User: How can a nanobody grip a mostly helical surface where small and greasy side chains sit beside charged ones? The target is the hydrogenase maturation factor HypA from unclassified Candidatus Altiarchaeales.

Target sequence: MHELSLAASILESAVGAAKNNNASKVKKIYLDVGGLLMVNPEQLRFGLEVLSKDTIAEGMEVDIKKIPVKVKCASGHVSTLDPEINPLHNAPLLRCPECKAKVEVLGGRELILKKIIAE

Starting nanobody, numbered sequentially like the target: QVQLQESGGGSVQAGGSLKLSCAASGRSLSDYIIGWFRQAPGQDREFVATILRVGITKYADSVKGRFTISRDNAKNTGYLQMNSLKPEDTAVYYCAATNSYNIFDPSEYLYWGQGTQVTVSS

Predicted complex (target, then binder):
Amino acid sequence: MHELSLAASILESAVGAAKNNNASKVKKIYLDVGGLLMVNPEQLRFGLEVLSKDTIAEGMEVDIKKIPVKVKCASGHVSTLDPEINPLHNAPLLRCPECKAKVEVLGGRELILKKIIAE
Amino acid sequence: QVQLQESGGGSVQAGGSLKLSCAASGRSLSDYIIGWFRQAPGQDREFVATILRVGITKYADSVKGRFTISRDNAKNTGYLQMNSLKPEDTAVYYCAATNSYNIFDPSEYLYWGQGTQVTVSS
């Protein structure tokens, strides 16, 4: 499952970072999640809850911020696409909203563990 | 490029214990997630346990509390301690290594051992 594999990756990074700083508990994490990852935030939170059980991250708070899809066409138009409004999930269907040309993705593919609060 | 070899299988009575080892050569296991899977005749490989690089462990519900996965990166070896064995645990046990976080899916594991037979008689 997509969200479960992302949760496992996040958990390894958070626990690894906490252990490297001699922390005994992860209290909270902050995540930036790109719109093109097609991540359901509630499923990601659930995956983190399940996988963190019996670890130093059990019970941690999770803050998720969606990062908008930013695109640029060959004509130089830079646009932001709202992934919650975009009904098309095929990558070839990302088009410049001004000229309908093909676009290059500038942002919205990333998943970033921005910050870890640990003790 | 990682070669894995299981050992420690055998026959035991129900309630007994076995410890499986997974020795690696070629590359260091410290860069990989280690998984144990098992396969009974006529069935697909079933997830048993996994240990992440940072030591986080997860288990199939059927073995939780009875099995313990561990790793010793200095010896380039993974382990599966199996306690309170049941006839239902009878299978060929495989160790595997991956960089994928789809840790429960055997198709996502890159390197596999040849398997070791575990037989639990009642």

Advisor: It has to cover the nonpolar patches while giving any buried polar groups a partner. Every structure and outcome here is computed, not measured.

User: The first trial makes three substitutions in the nanobody, R53G+K58L+F104L. R53 forms a salt bridge with target E12, K58 hydrogen-bonds to the backbone of target L51 and K53, and F104 rests on target L4 and L51. Is binding affected?

Advisor: It seems so: predicted binding weakens. G53 keeps only a backbone hydrogen bond to target E12, L58 touches target L51 without hydrogen bonding, and L104 reaches only target L4. The lost polar bonds may contribute. The starting design remains the current lead.

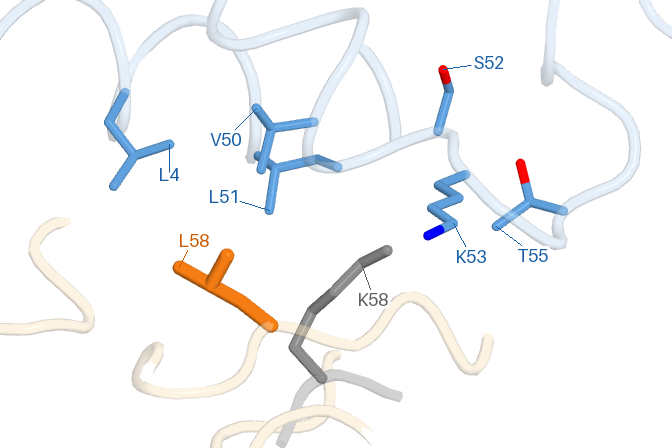
K58L beside target L51 and K53, with the old side chain gray, the new one orange and target residues blue. Throughout, dashed lines are the polar contacts of just the one model drawn; the text follows the consensus of the predictions, so the two can differ.

User: Would V54H+I56W+Y101N beat the current lead? V54 lies against target E12, V15 and G16, and I56 against target L11, V15 and T55. Y101 covers target S5, A8 and S9 and hydrogen-bonds to E12.

Advisor: Probably not; it is predicted to fall far short, with no reliable bound arrangement. Larger rings may crowd the helix, while asparagine would cover less of it.

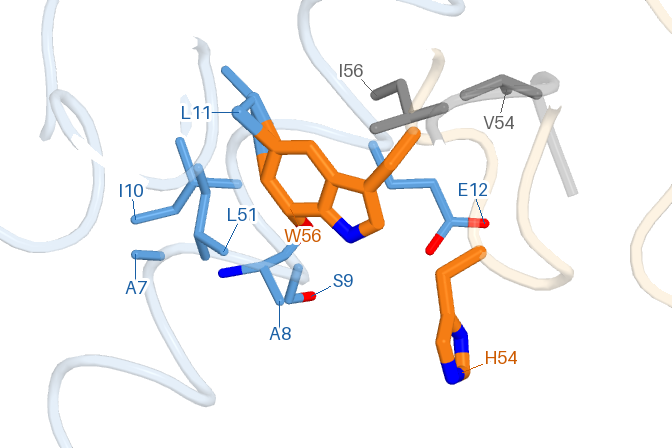
I56W and V54H near target L11, E12 and L51.

User: Y101I+N102R+F104W changes the CDR3 residues over the target's first helix, including N102, which hydrogen-bonds to target S5. Does it undermine the current lead?

Advisor: Yes, severely: the model cannot place it with confidence. Isoleucine cannot offer tyrosine's hydrogen bond, though any of the three could be responsible.

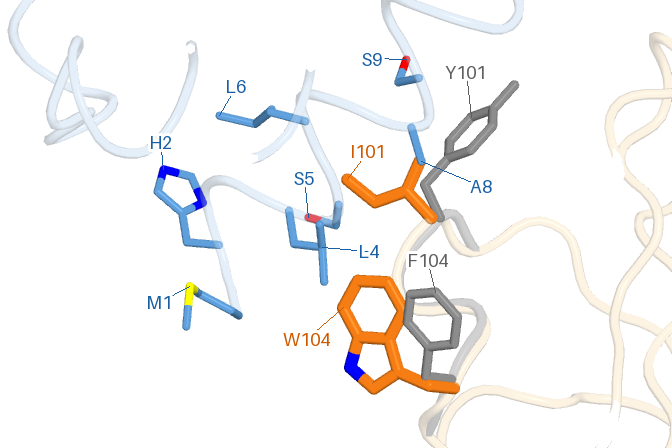
Y101I and F104W laid onto the current lead's pose, near target L4, S5 and A8.

User: How does V54T+Y101F+F104V affect the bound state? The original residues touch target V15, E12 and L4 respectively.

Advisor: It is predicted to be greatly destabilised, leaving no trustworthy pose. Modest changes may add up: threonine brings polarity to a greasy contact, phenylalanine lacks the hydroxyl for target E12, and valine shortens position 104.

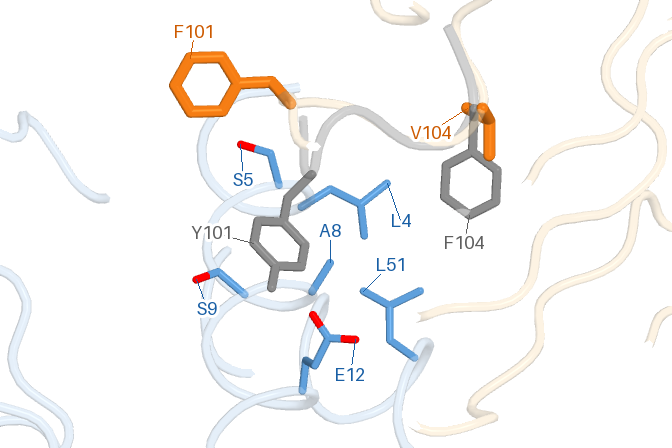
Y101F and F104V laid onto the current lead's pose, near target L4, A8 and E12.

User: What would you expect from R53P+V54I+N102K? R53 and V54 both make backbone hydrogen bonds to target E12, and N102 bonds to target S5.

Advisor: Expect much weaker binding, with no dependable complex. Proline has no backbone NH and restricts the loop, which could disturb its grip on target E12.

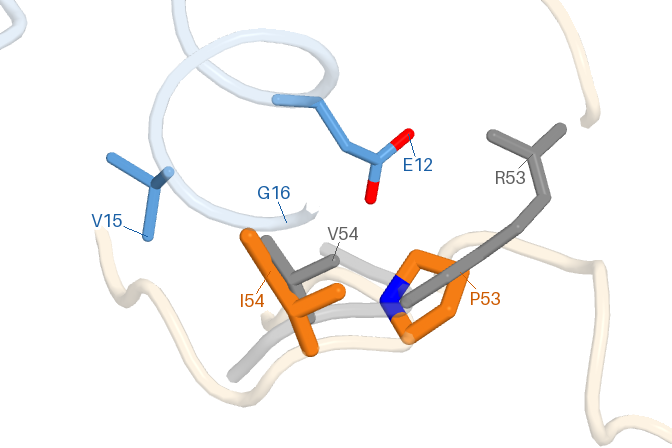
V54I and R53P laid onto the current lead's pose, near target E12, V15 and G16.

User: Tell me whether L52F+V54I+K58R affects binding. L52 touches target E12, V54 faces target G16, and K58 bonds to the target's backbone.

Advisor: It seems to: predicted binding drops sharply and the placement is uncertain. All three side chains grow, and the close approach to target G16 may leave little room for isoleucine.

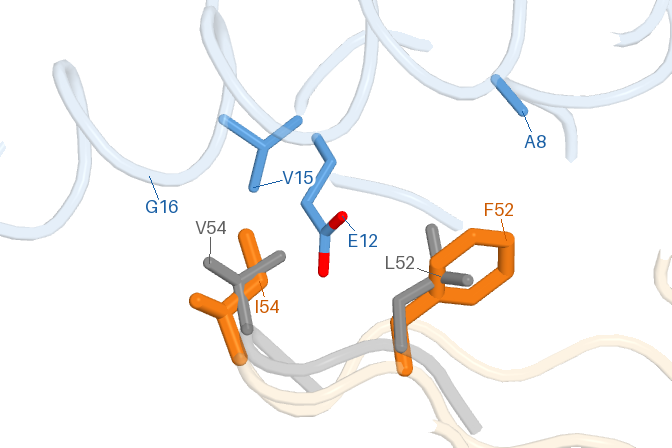
V54I and L52F near target A8, E12, V15 and G16.

User: If L52F+I103F+F104W were built, would it beat the current lead? L52 touches target E12, I103 has no steady contact, and F104 meets target L4 and L51.

Advisor: Most likely, yes, and it becomes the current lead. F52 adds target A8, F103 reaches target L51, and W104 stays on target L4 while leaving L51. The rings probably cover more nonpolar surface together. Evidently L52F and F104W are tolerable here, despite their earlier company.

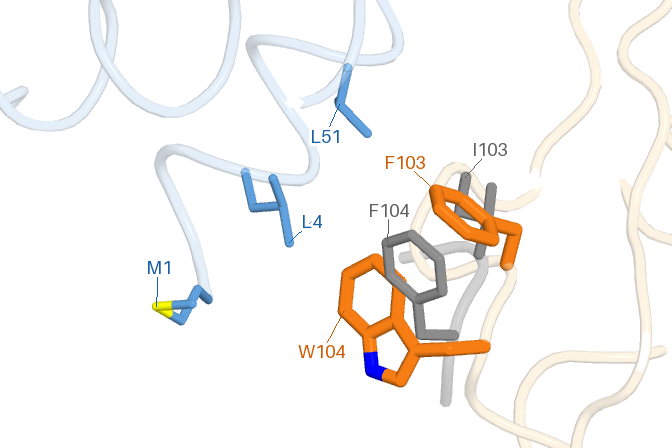
F104W and I103F near target M1, L4 and L51.

User: Does R53H+Y101Q+W104F undermine that lead? R53 and Y101 both engage target E12, and W104 sits on target L4.

Advisor: Yes, heavily, in the prediction: no convincing pose emerges. Histidine is shorter than arginine and mostly neutral, and glutamine has no ring, so the hold around target E12 may loosen.

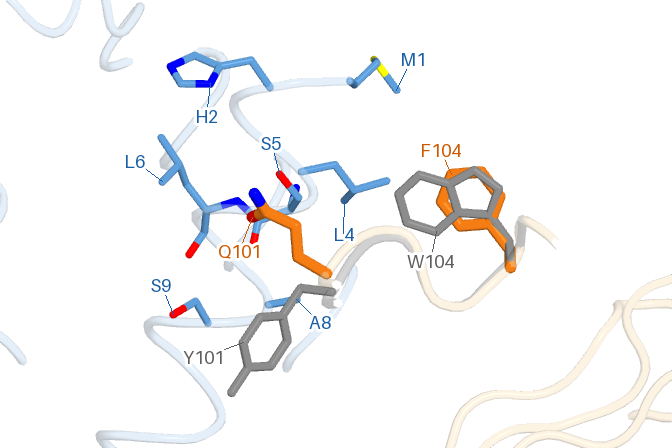
Y101Q and W104F laid onto the current lead's pose, near target L4, S5 and A8.

User: How would you characterise the bound state with R53L+I56L+Y101M? This replaces two partners of target E12 and the residue against target L11 and V15.

Advisor: It is strongly destabilised in the model, with no settled geometry. Leucine and methionine cannot supply the salt bridge or side-chain hydrogen bond, plausibly leaving the carboxylate poorly satisfied.

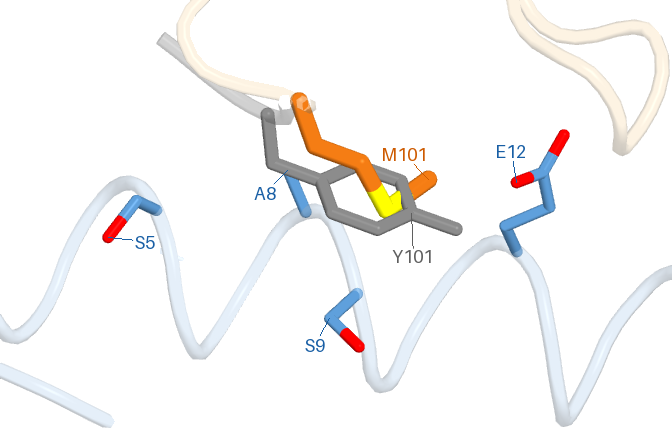
Y101M laid onto the current lead's pose, near target S5, A8, S9 and E12.

User: What would you expect from F52K+V54H+Y101Q? F52 lies on target A8 and E12, V54 on target V15 and G16, and Y101 along the same helix.

Advisor: Likely far weaker binding, without a credible docking position. Lysine might seem suited to a glutamate, but these polar replacements probably sacrifice close nonpolar packing.

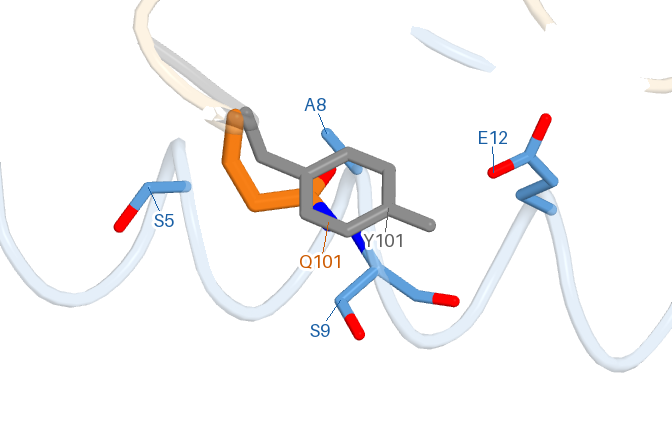
Y101Q laid onto the current lead's pose, near target S5, A8, S9 and E12.

User: Does R53Y+Y101S+N102Y affect binding? R53 and Y101 hold target E12, while N102 now only grazes target M1 and S5.

Advisor: It seems to: computed binding weakens greatly and the pose is unresolved. Position 53 loses its charge, and serine is probably too short to span the surface that Y101 covers.

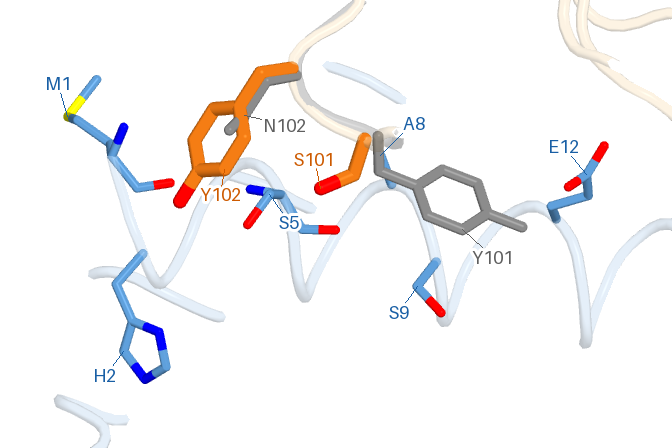
Y101S and N102Y laid onto the current lead's pose, near target M1, S5 and E12.

User: Would F52L+I56F+Y101R beat the current lead? F52 and Y101 both contact target A8 and E12, and I56 touches target L11, V15 and T55.

Advisor: Probably not; it is predicted to trail badly, with no well-defined complex. Arginine could pair with a glutamate but may fit this shallow surface poorly, and phenylalanine may be too bulky at 56.

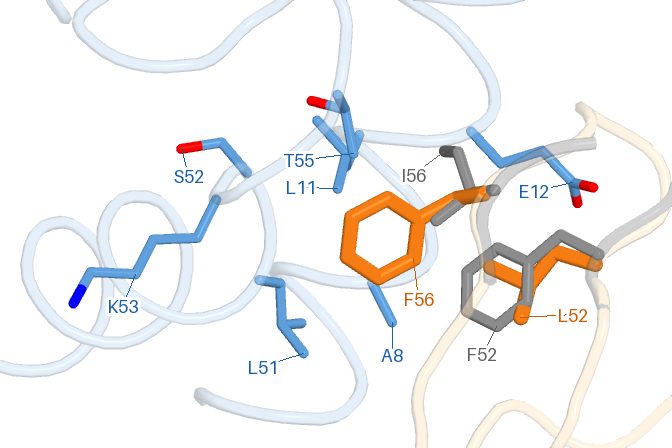
I56F and F52L laid onto the current lead's pose, near target A8, L11 and T55.

User: Does F52L+K58P+F103V undermine the current lead? F52 contacts target A8 and E12, K58 bonds to the backbone of target L51 and K53, and F103 leans on target L51.

Advisor: Yes, predicted binding is weaker, though a pose survives. L52 keeps both contacts, P58 touches target L51 without hydrogen bonds, and V103 has no steady partner. Binder I56 trades target V15 and T55 for L51, and binder V54 leaves target G16. Losing the lysine's bonds may let CDR2 slip.

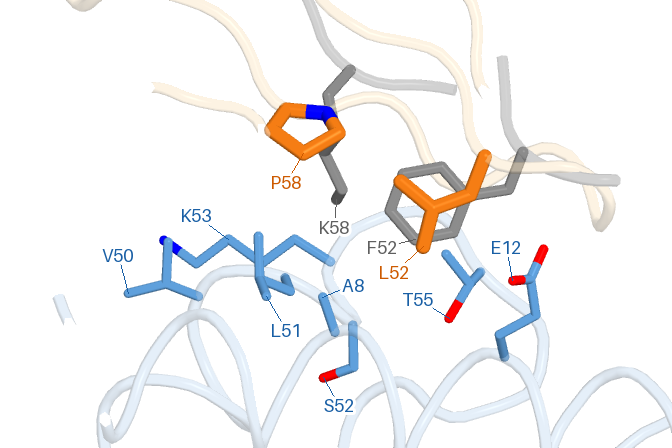
K58P and F52L near target A8, E12, L51 and K53.

User: What is the impact of Y101H+N102S+S107G on the bound state? Y101 covers target S5, A8 and S9 and bonds to E12, N102 brushes target M1 and S5, and S107 has no steady contact.

Advisor: It is predicted to be stabilised, and this becomes the current lead. H101 keeps those three contacts and the hydrogen bond to target E12, though it no longer packs against E12. S102 skims target S5, G107 makes no steady contact, and binder F103 gains target A8. Histidine, like tyrosine, is a ring that can donate a hydrogen bond, which may explain why it fits. The contacts do not show which substitution brings the gain.

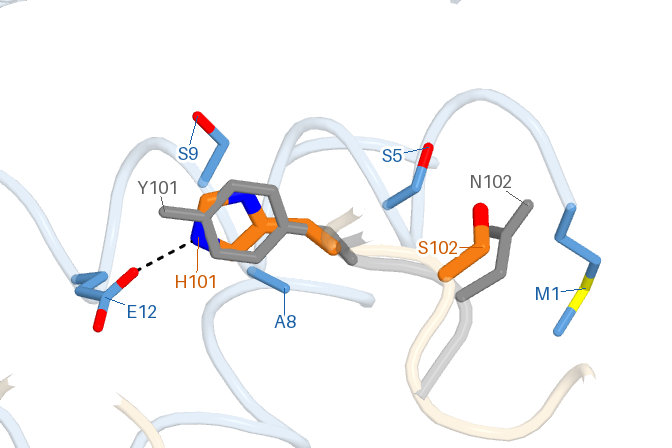
Y101H and N102S near target S5, A8, S9 and E12.

User: What would you expect from I33L+V54I+I56F? I33, in CDR1, just grazes target E12, while V54 and I56 share target V15.

Advisor: Expect much weaker binding, with no reliable placement. Enlarging both CDR2 side chains may push the loop off the helix.

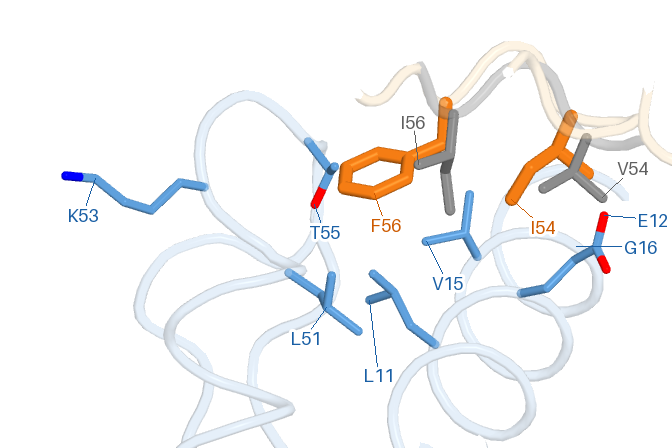
V54I and I56F laid onto the current lead's pose, near target L11, V15 and G16.

User: Which design comes out best?

Advisor: The one carrying L52F+Y101H+N102S+I103F+F104W+S107G. It has a confidently modelled interface and is predicted to bind far better than the start.

Its sequence: QVQLQESGGGSVQAGGSLKLSCAASGRSLSDYIIGWFRQAPGQDREFVATIFRVGITKYADSVKGRFTISRDNAKNTGYLQMNSLKPEDTAVYYCAATNSHSFWDPGEYLYWGQGTQVTVSS

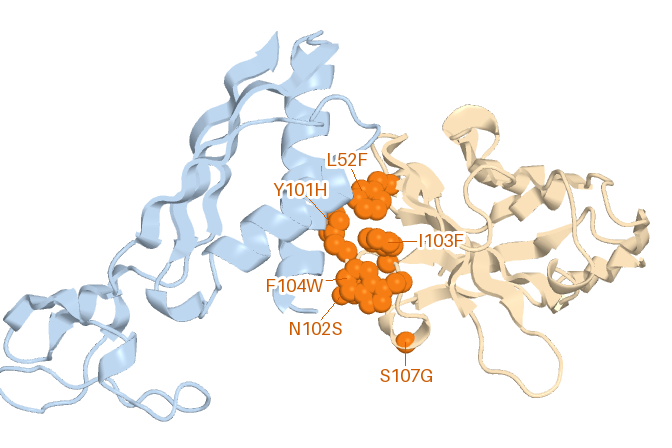
The whole final complex, with the target pale blue, the binder pale orange and side chains that differ from the start as orange spheres.

User: What does this target want from a binder?

Advisor: The predictions favor surrounding target E12 with partners: a salt bridge from binder R53, backbone hydrogen bonds from binder 53 and 54, and a hydrogen-bonding ring, histidine or tyrosine, at 101. They favor compact, branched V54 and I56 against the target's L11, V15 and G16, and lysine at 58 to reach the backbone of target L51 and K53. Aromatics at binder 52, 103 and 104 cover target A8, L51 and L4.

They disfavor extra bulk or polarity at 54, large rings at 56, losing the charge at 53 or the hydrogen bonds at 58, and giving up either the ring or its donor at 101. Because every trial changes several residues, these preferences remain inferences from combinations.